User: The target is a DUF4362 domain-containing protein from Bacillaceae.

Target sequence: MHEDIKNLNKFYAFVDHFEQGEKDKIRIVSYTTEGAPMLHDLEFDGTAIHSTYDSTRDGFGPGSIEEDSCDEISVVNAVTRTEYILEGCSNQEDKELIMLVVEE

Starting antibody Fv, numbered sequentially along each chain: VH: QVQLVQSGAEVKKPGASVKVSCKASGYTNTKMSINWVRQAPGQGLEWMGWISIILGTTNYAQKVQGRVTMTADTSTSTAYMDLRSLRSDDTAVYYCARLSRGGLAPYLDVWGQGTTVTVSS VL: DIVMTQTPLSLSVTPGQPASISCKSSQSIVNSDGDTDFYWYLQKPGQPPQLLIYKISNRASGVPDRFSGSGSGTDFTLKISRVEAEDVGIYYCMQKLNGTNTFGQGTKVEIK

Model: All structures and binding outcomes here are computed predictions, not measurements.

User: True or false: G to P at heavy position 103 costs the starting design some predicted binding.

Model: False; predicted binding is retained. In CDR-H3, G103 makes a backbone hydrogen bond to target T47, whereas proline only grazes that residue. Light D35 gains a salt bridge to target K23, which may offset the loss. The starting design remains the reference.

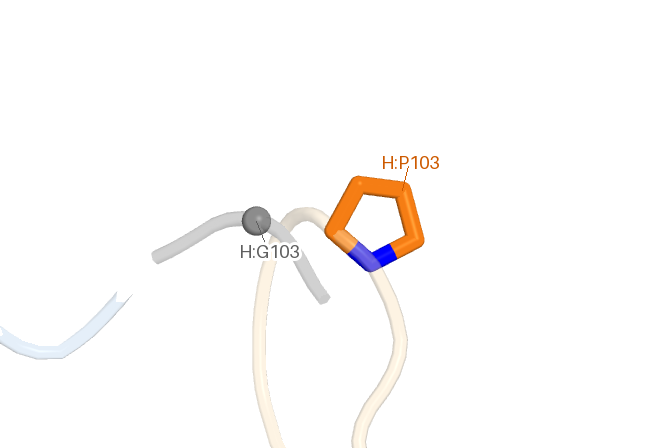
G to P at heavy position 103, with the old residue gray and the new orange; target residues, otherwise blue, are too distant to appear. Dashes in these pictures mark polar contacts in a single prediction; the text follows the consensus of the predictions, so the two can differ.

User: Rank S to R at heavy position 33 plus L to Y at heavy position 55 against the reference.

Model: The reference is predicted to bind far more strongly. S33 in CDR-H1 hydrogen-bonds to target Q20, and L55 in CDR-H2 rests against target Y12, V15 and Y84. The variant cannot be placed reliably. Crowding by the larger side chains is plausible, but neither mutation can be singled out.

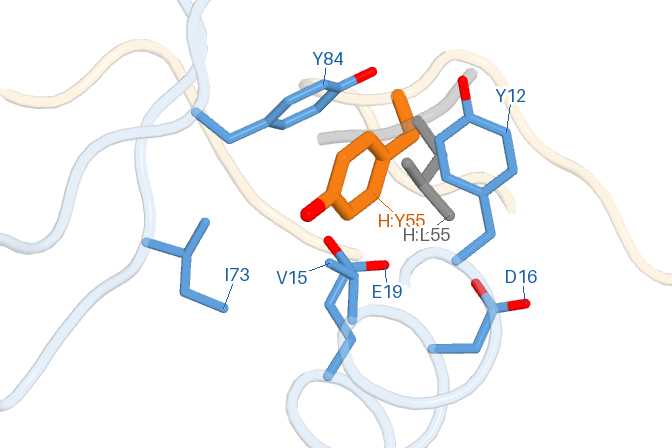
L to Y at heavy position 55, overlaid on the reference pose near target Y12, V15 and Y84.

User: Is predicted binding worse or better with T to D at heavy position 57 and G to R at light position 99?

Model: Neither; it is about unchanged. Light G99 in CDR-L3 only skims target E22, while arginine lies against target D16 and Q20 and forms a salt bridge with D16. Heavy position 57 loses its faint contact with D16, and heavy S33, L55 and R101 each lose an interaction, so gains and losses may cancel.

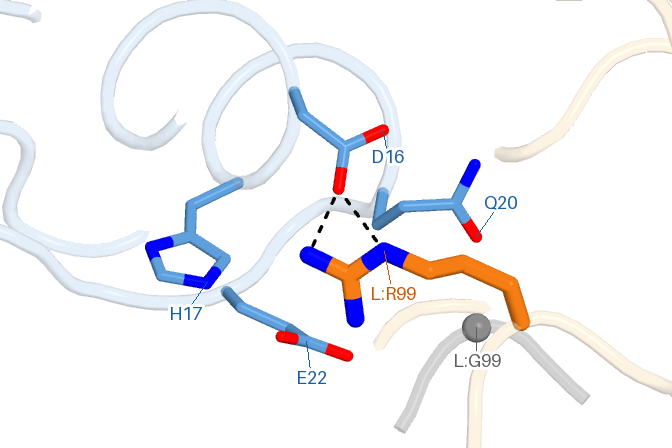
G to R at light position 99, with target D16, H17, Q20 and E22.

User: Would N to R at heavy position 29 with I to Y at heavy position 54 tighten or loosen the modelled grip?

Model: Loosen it greatly, by prediction. Heavy N29 hardly reaches target E72, but heavy I54 nestles among target V15, F18, E19, I73 and Y84. Tyrosine may be too large for this mostly hydrophobic patch, though the variant has no dependable pose and the arginine could also contribute.

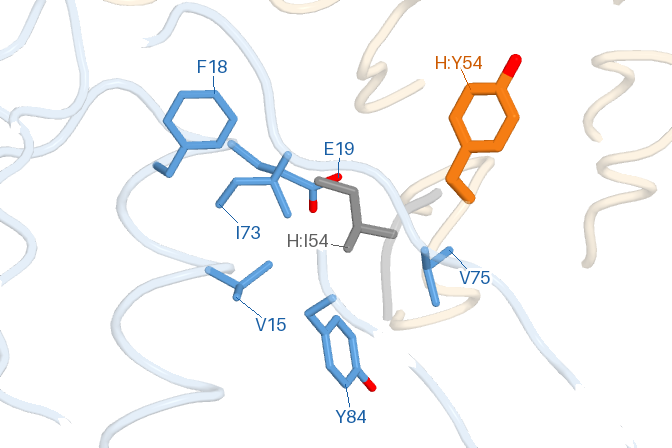
I to Y at heavy position 54, overlaid on the reference pose near target V15, F18, I73 and Y84.

User: With S to Y at heavy position 33 and S to N at heavy position 52, would binding suffer?

Model: Yes, predicted binding suffers badly. These serines hydrogen-bond to the target helix, S33 to Q20 and S52 to E19. The new contacts are uncertain, but larger side chains may not fit where small hydroxyls approach so closely. Both variants with a bulky heavy residue 33 fare poorly, although each carries a second mutation.

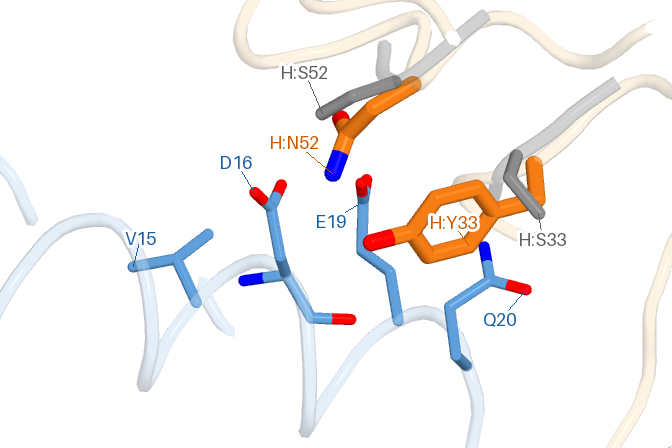
S to Y at heavy position 33 and S to N at heavy position 52, overlaid on the reference pose near target D16, E19 and Q20.

User: True or false: N to Y at heavy position 29 with R to W at heavy position 101 costs some binding.

Model: False; binding is predicted to hold. Heavy R101 lies against target F18 and E19 and pairs with E72. Tryptophan gives up that salt bridge but contacts target F18, G21, F44 and T47 and hydrogen-bonds to the F18 backbone, apparently a fair exchange. Heavy Y29 makes no lasting contact.

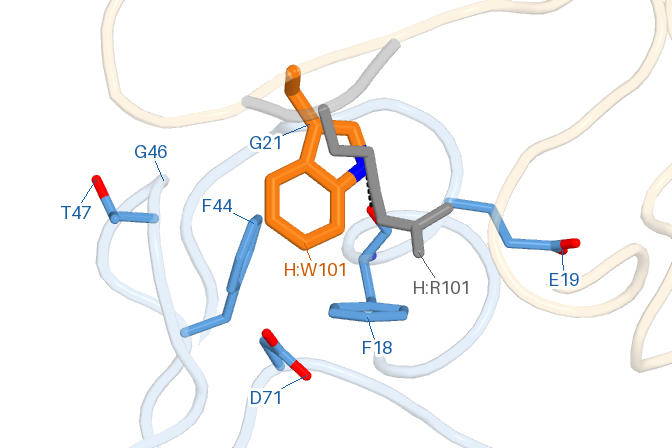
R to W at heavy position 101, with target F18, G21, F44 and T47.

User: Which binds more strongly, the reference or a variant with R to P at heavy position 101 and K to R at light position 96?

Model: The reference, according to the prediction. There, heavy R101 pairs with target E72, and light K96 hydrogen-bonds to target Q20. Proline has neither arginine's charge nor its reach, which could explain the drop, but the variant's placement is unreliable and the mutations come together.

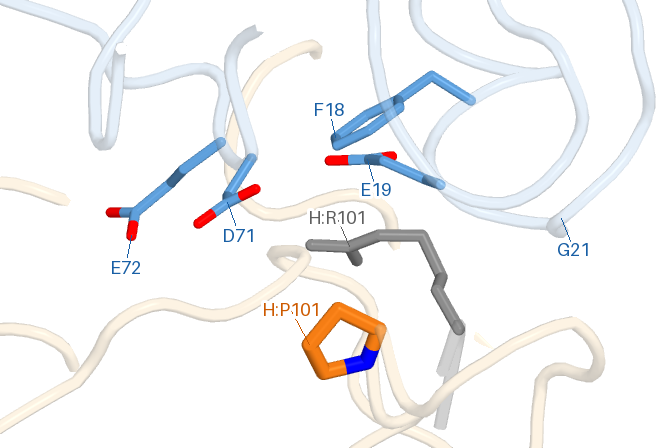
R to P at heavy position 101, with target F18, E19 and E72.

User: Is binding worse or better with I to L at heavy position 54 and D to N at light position 35?

Model: Neither; predicted binding stays level. Leucine touches target E19 and V75, losing isoleucine's other contacts, while light N35 brushes target K23, where aspartate has no stable contact. New interactions from heavy W50, heavy R101 and light G99 may compensate. A similarly sized aliphatic residue seems tolerable at heavy position 54.

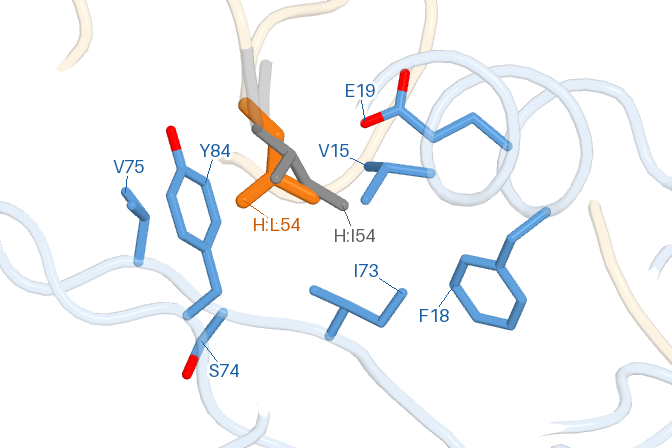
I to L at heavy position 54, with target V15, F18, E19 and V75.

User: Would I to L at heavy position 53 with A to G at heavy position 105 tighten or loosen the grip?

Model: Tighten it, in the prediction, so this variant becomes the reference. Heavy residue 53 keeps its backbone hydrogen bond to target E19, and heavy residue 105 has no persistent contact either way. The gains lie elsewhere: heavy W50 hydrogen-bonds to target Q20, light D35 pairs with target K23, and the light G99 backbone bonds to target E22, although heavy I54 leaves target Y84. The loops may settle differently, but neither mutation alone can take the credit.

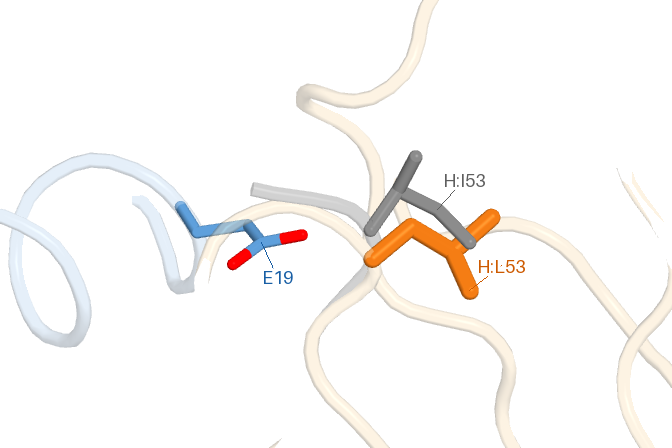
I to L at heavy position 53, with target E19.

User: With R to W at heavy position 101 and K to S at light position 96, would binding suffer?

Model: Yes, predicted binding falls sharply, and no trustworthy pose emerges. In this reference, light K96 lies against target Q20 and pairs with E22, while heavy R101 pairs with target E72. The mutations remove both positive charges. Since the tryptophan is tolerated in an earlier variant, suspicion falls on the short serine or the combined loss.

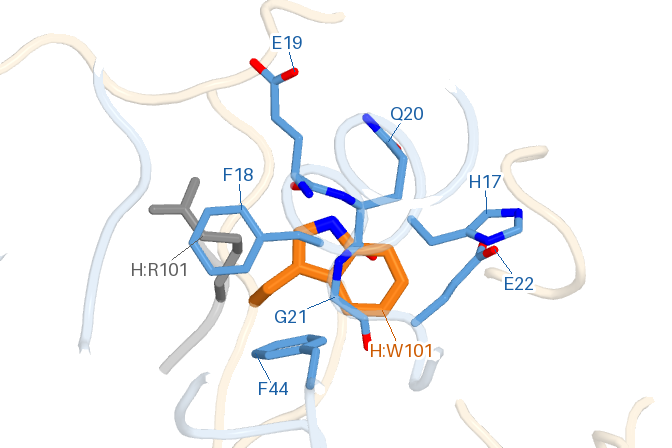
R to W at heavy position 101, overlaid on the reference pose near target F18, E19, G21 and F44.

User: True or false: R to K at heavy position 101 costs some binding.

Model: False; predicted binding is preserved. Lysine keeps the contacts with target F18 and E19 and the salt bridge to E72, and heavy I54 regains target Y84. Either long, positive side chain seems to serve, and the reference keeps arginine.

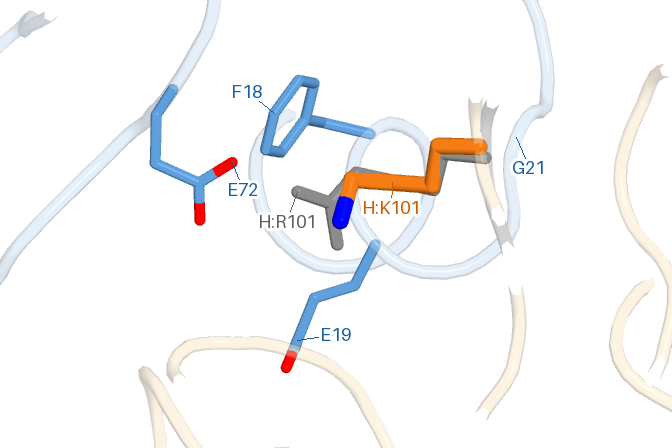
R to K at heavy position 101, with target F18, E19, G21 and E72.

User: Rank K to R at light position 96, on its own, against the reference.

Model: The variant is predicted to be stronger and becomes the reference. Arginine retains lysine's contact with target Q20 and salt bridge to E22, and adds hydrogen bonds to the Q20 side chain and backbone. Its branched guanidinium group can engage several acceptors at once, which probably outweighs the hydrogen bonds lost by heavy W50 and light G99. This also points toward heavy P101 as the problem in the earlier pairing, though the background differs.

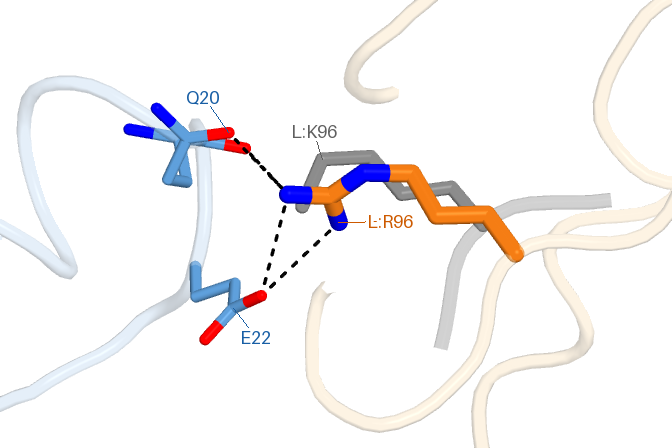
K to R at light position 96, with target Q20 and E22.

User: On this reference, is binding worse or better with G to P at heavy position 103?

Model: Better, by prediction, and the proline is carried forward. Both residues only graze target T47, so unlike in the starting design, there is no hydrogen bond to sacrifice. Heavy S33 also trades a packing contact with target E19 for a hydrogen bond. Proline may stiffen CDR-H3 helpfully, but its own contacts do not explain the gain.

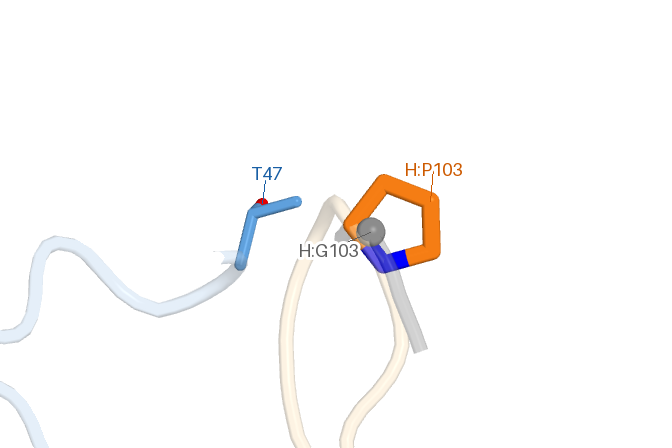
G to P at heavy position 103, with target T47.

User: Would N to V at heavy position 29 with W to Q at heavy position 50 tighten or loosen the grip?

Model: It is expected to loosen. Heavy W50 presses against target Q20, whereas glutamine offers a hydrogen bond, and valine loses heavy N29's marginal contact with target E72. Despite gains elsewhere, heavy S33 loses its hydrogen bonds to target E19 and Q20. The aromatic ring may support that arrangement, though its role is not isolated.

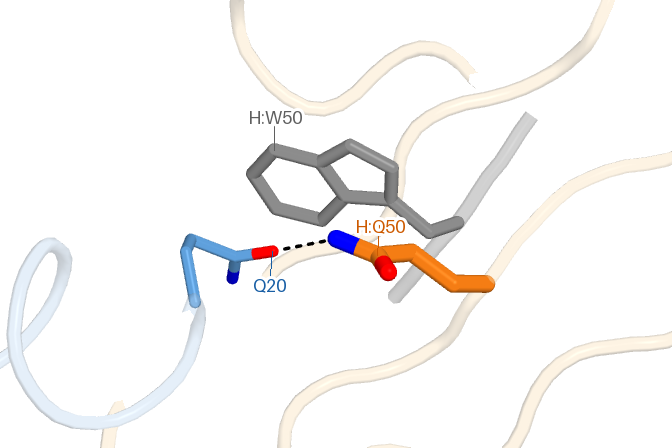
W to Q at heavy position 50, with target Q20.

User: With L to Q at heavy position 99, would binding suffer?

Model: No, it is predicted to hold steady. Glutamine sits against target Q20 as leucine does, suggesting that this CDR-H3 position need not be hydrophobic. Heavy G102 gains a backbone hydrogen bond to target G46 and heavy S33 adds contact with target E19, without clear benefit. The reference keeps leucine.

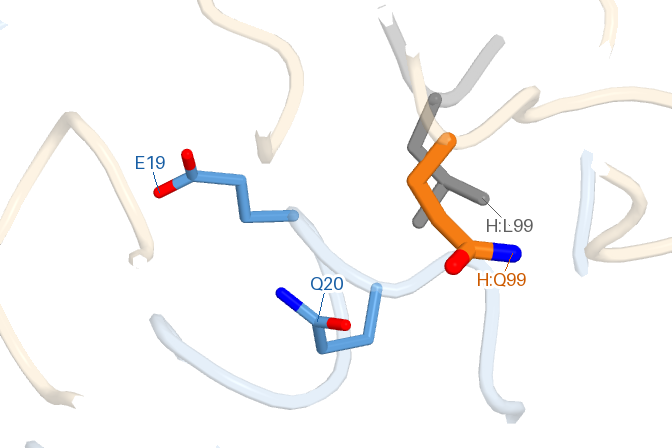
L to Q at heavy position 99, with target E19 and Q20.

User: Which design ranks highest, and what does this target want from a binder?

Model: The best design carries I to L at heavy position 53, G to P at heavy position 103, A to G at heavy position 105 and K to R at light position 96. It is predicted to bind far better than the start, with moderate confidence in its interface.

Its sequence: VH: QVQLVQSGAEVKKPGASVKVSCKASGYTNTKMSINWVRQAPGQGLEWMGWISLILGTTNYAQKVQGRVTMTADTSTSTAYMDLRSLRSDDTAVYYCARLSRGPLGPYLDVWGQGTTVTVSS VL: DIVMTQTPLSLSVTPGQPASISCKSSQSIVNSDGDTDFYWYLQKPGQPPQLLIYKISNRASGVPDRFSGSGSGTDFTLKISRVEAEDVGIYYCMQRLNGTNTFGQGTKVEIK

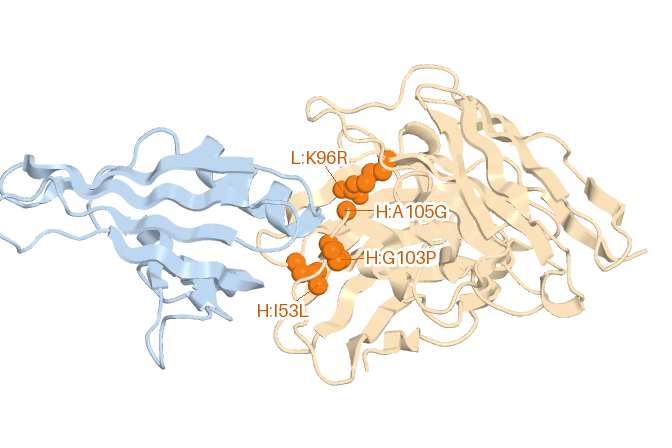
The final complex, with the target pale blue, the binder pale orange and side chains that differ from the start as orange spheres.

The predictions favor surrounding target E19 and Q20 with small hydrogen-bonding serines at heavy positions 33 and 52, tryptophan at heavy 50, and leucine or glutamine at heavy 99. Aliphatic side chains at heavy 54 and 55 suit the hydrophobic patch around target V15.

They also favor complementary charges: light R96 at target E22, with hydrogen bonding to Q20; light D35 at target K23; and arginine or lysine at heavy 101 for target E72, although tryptophan can apparently substitute through packing. Heavy L53 with G105, and then P103, seem to help indirectly.

The changes to avoid, all inferred from paired mutations, are larger residues at heavy 33, 52, 54 and 55, loss of the ring at heavy 50, proline at heavy 101, and removal of the positive charges at heavy 101 and light 96 together.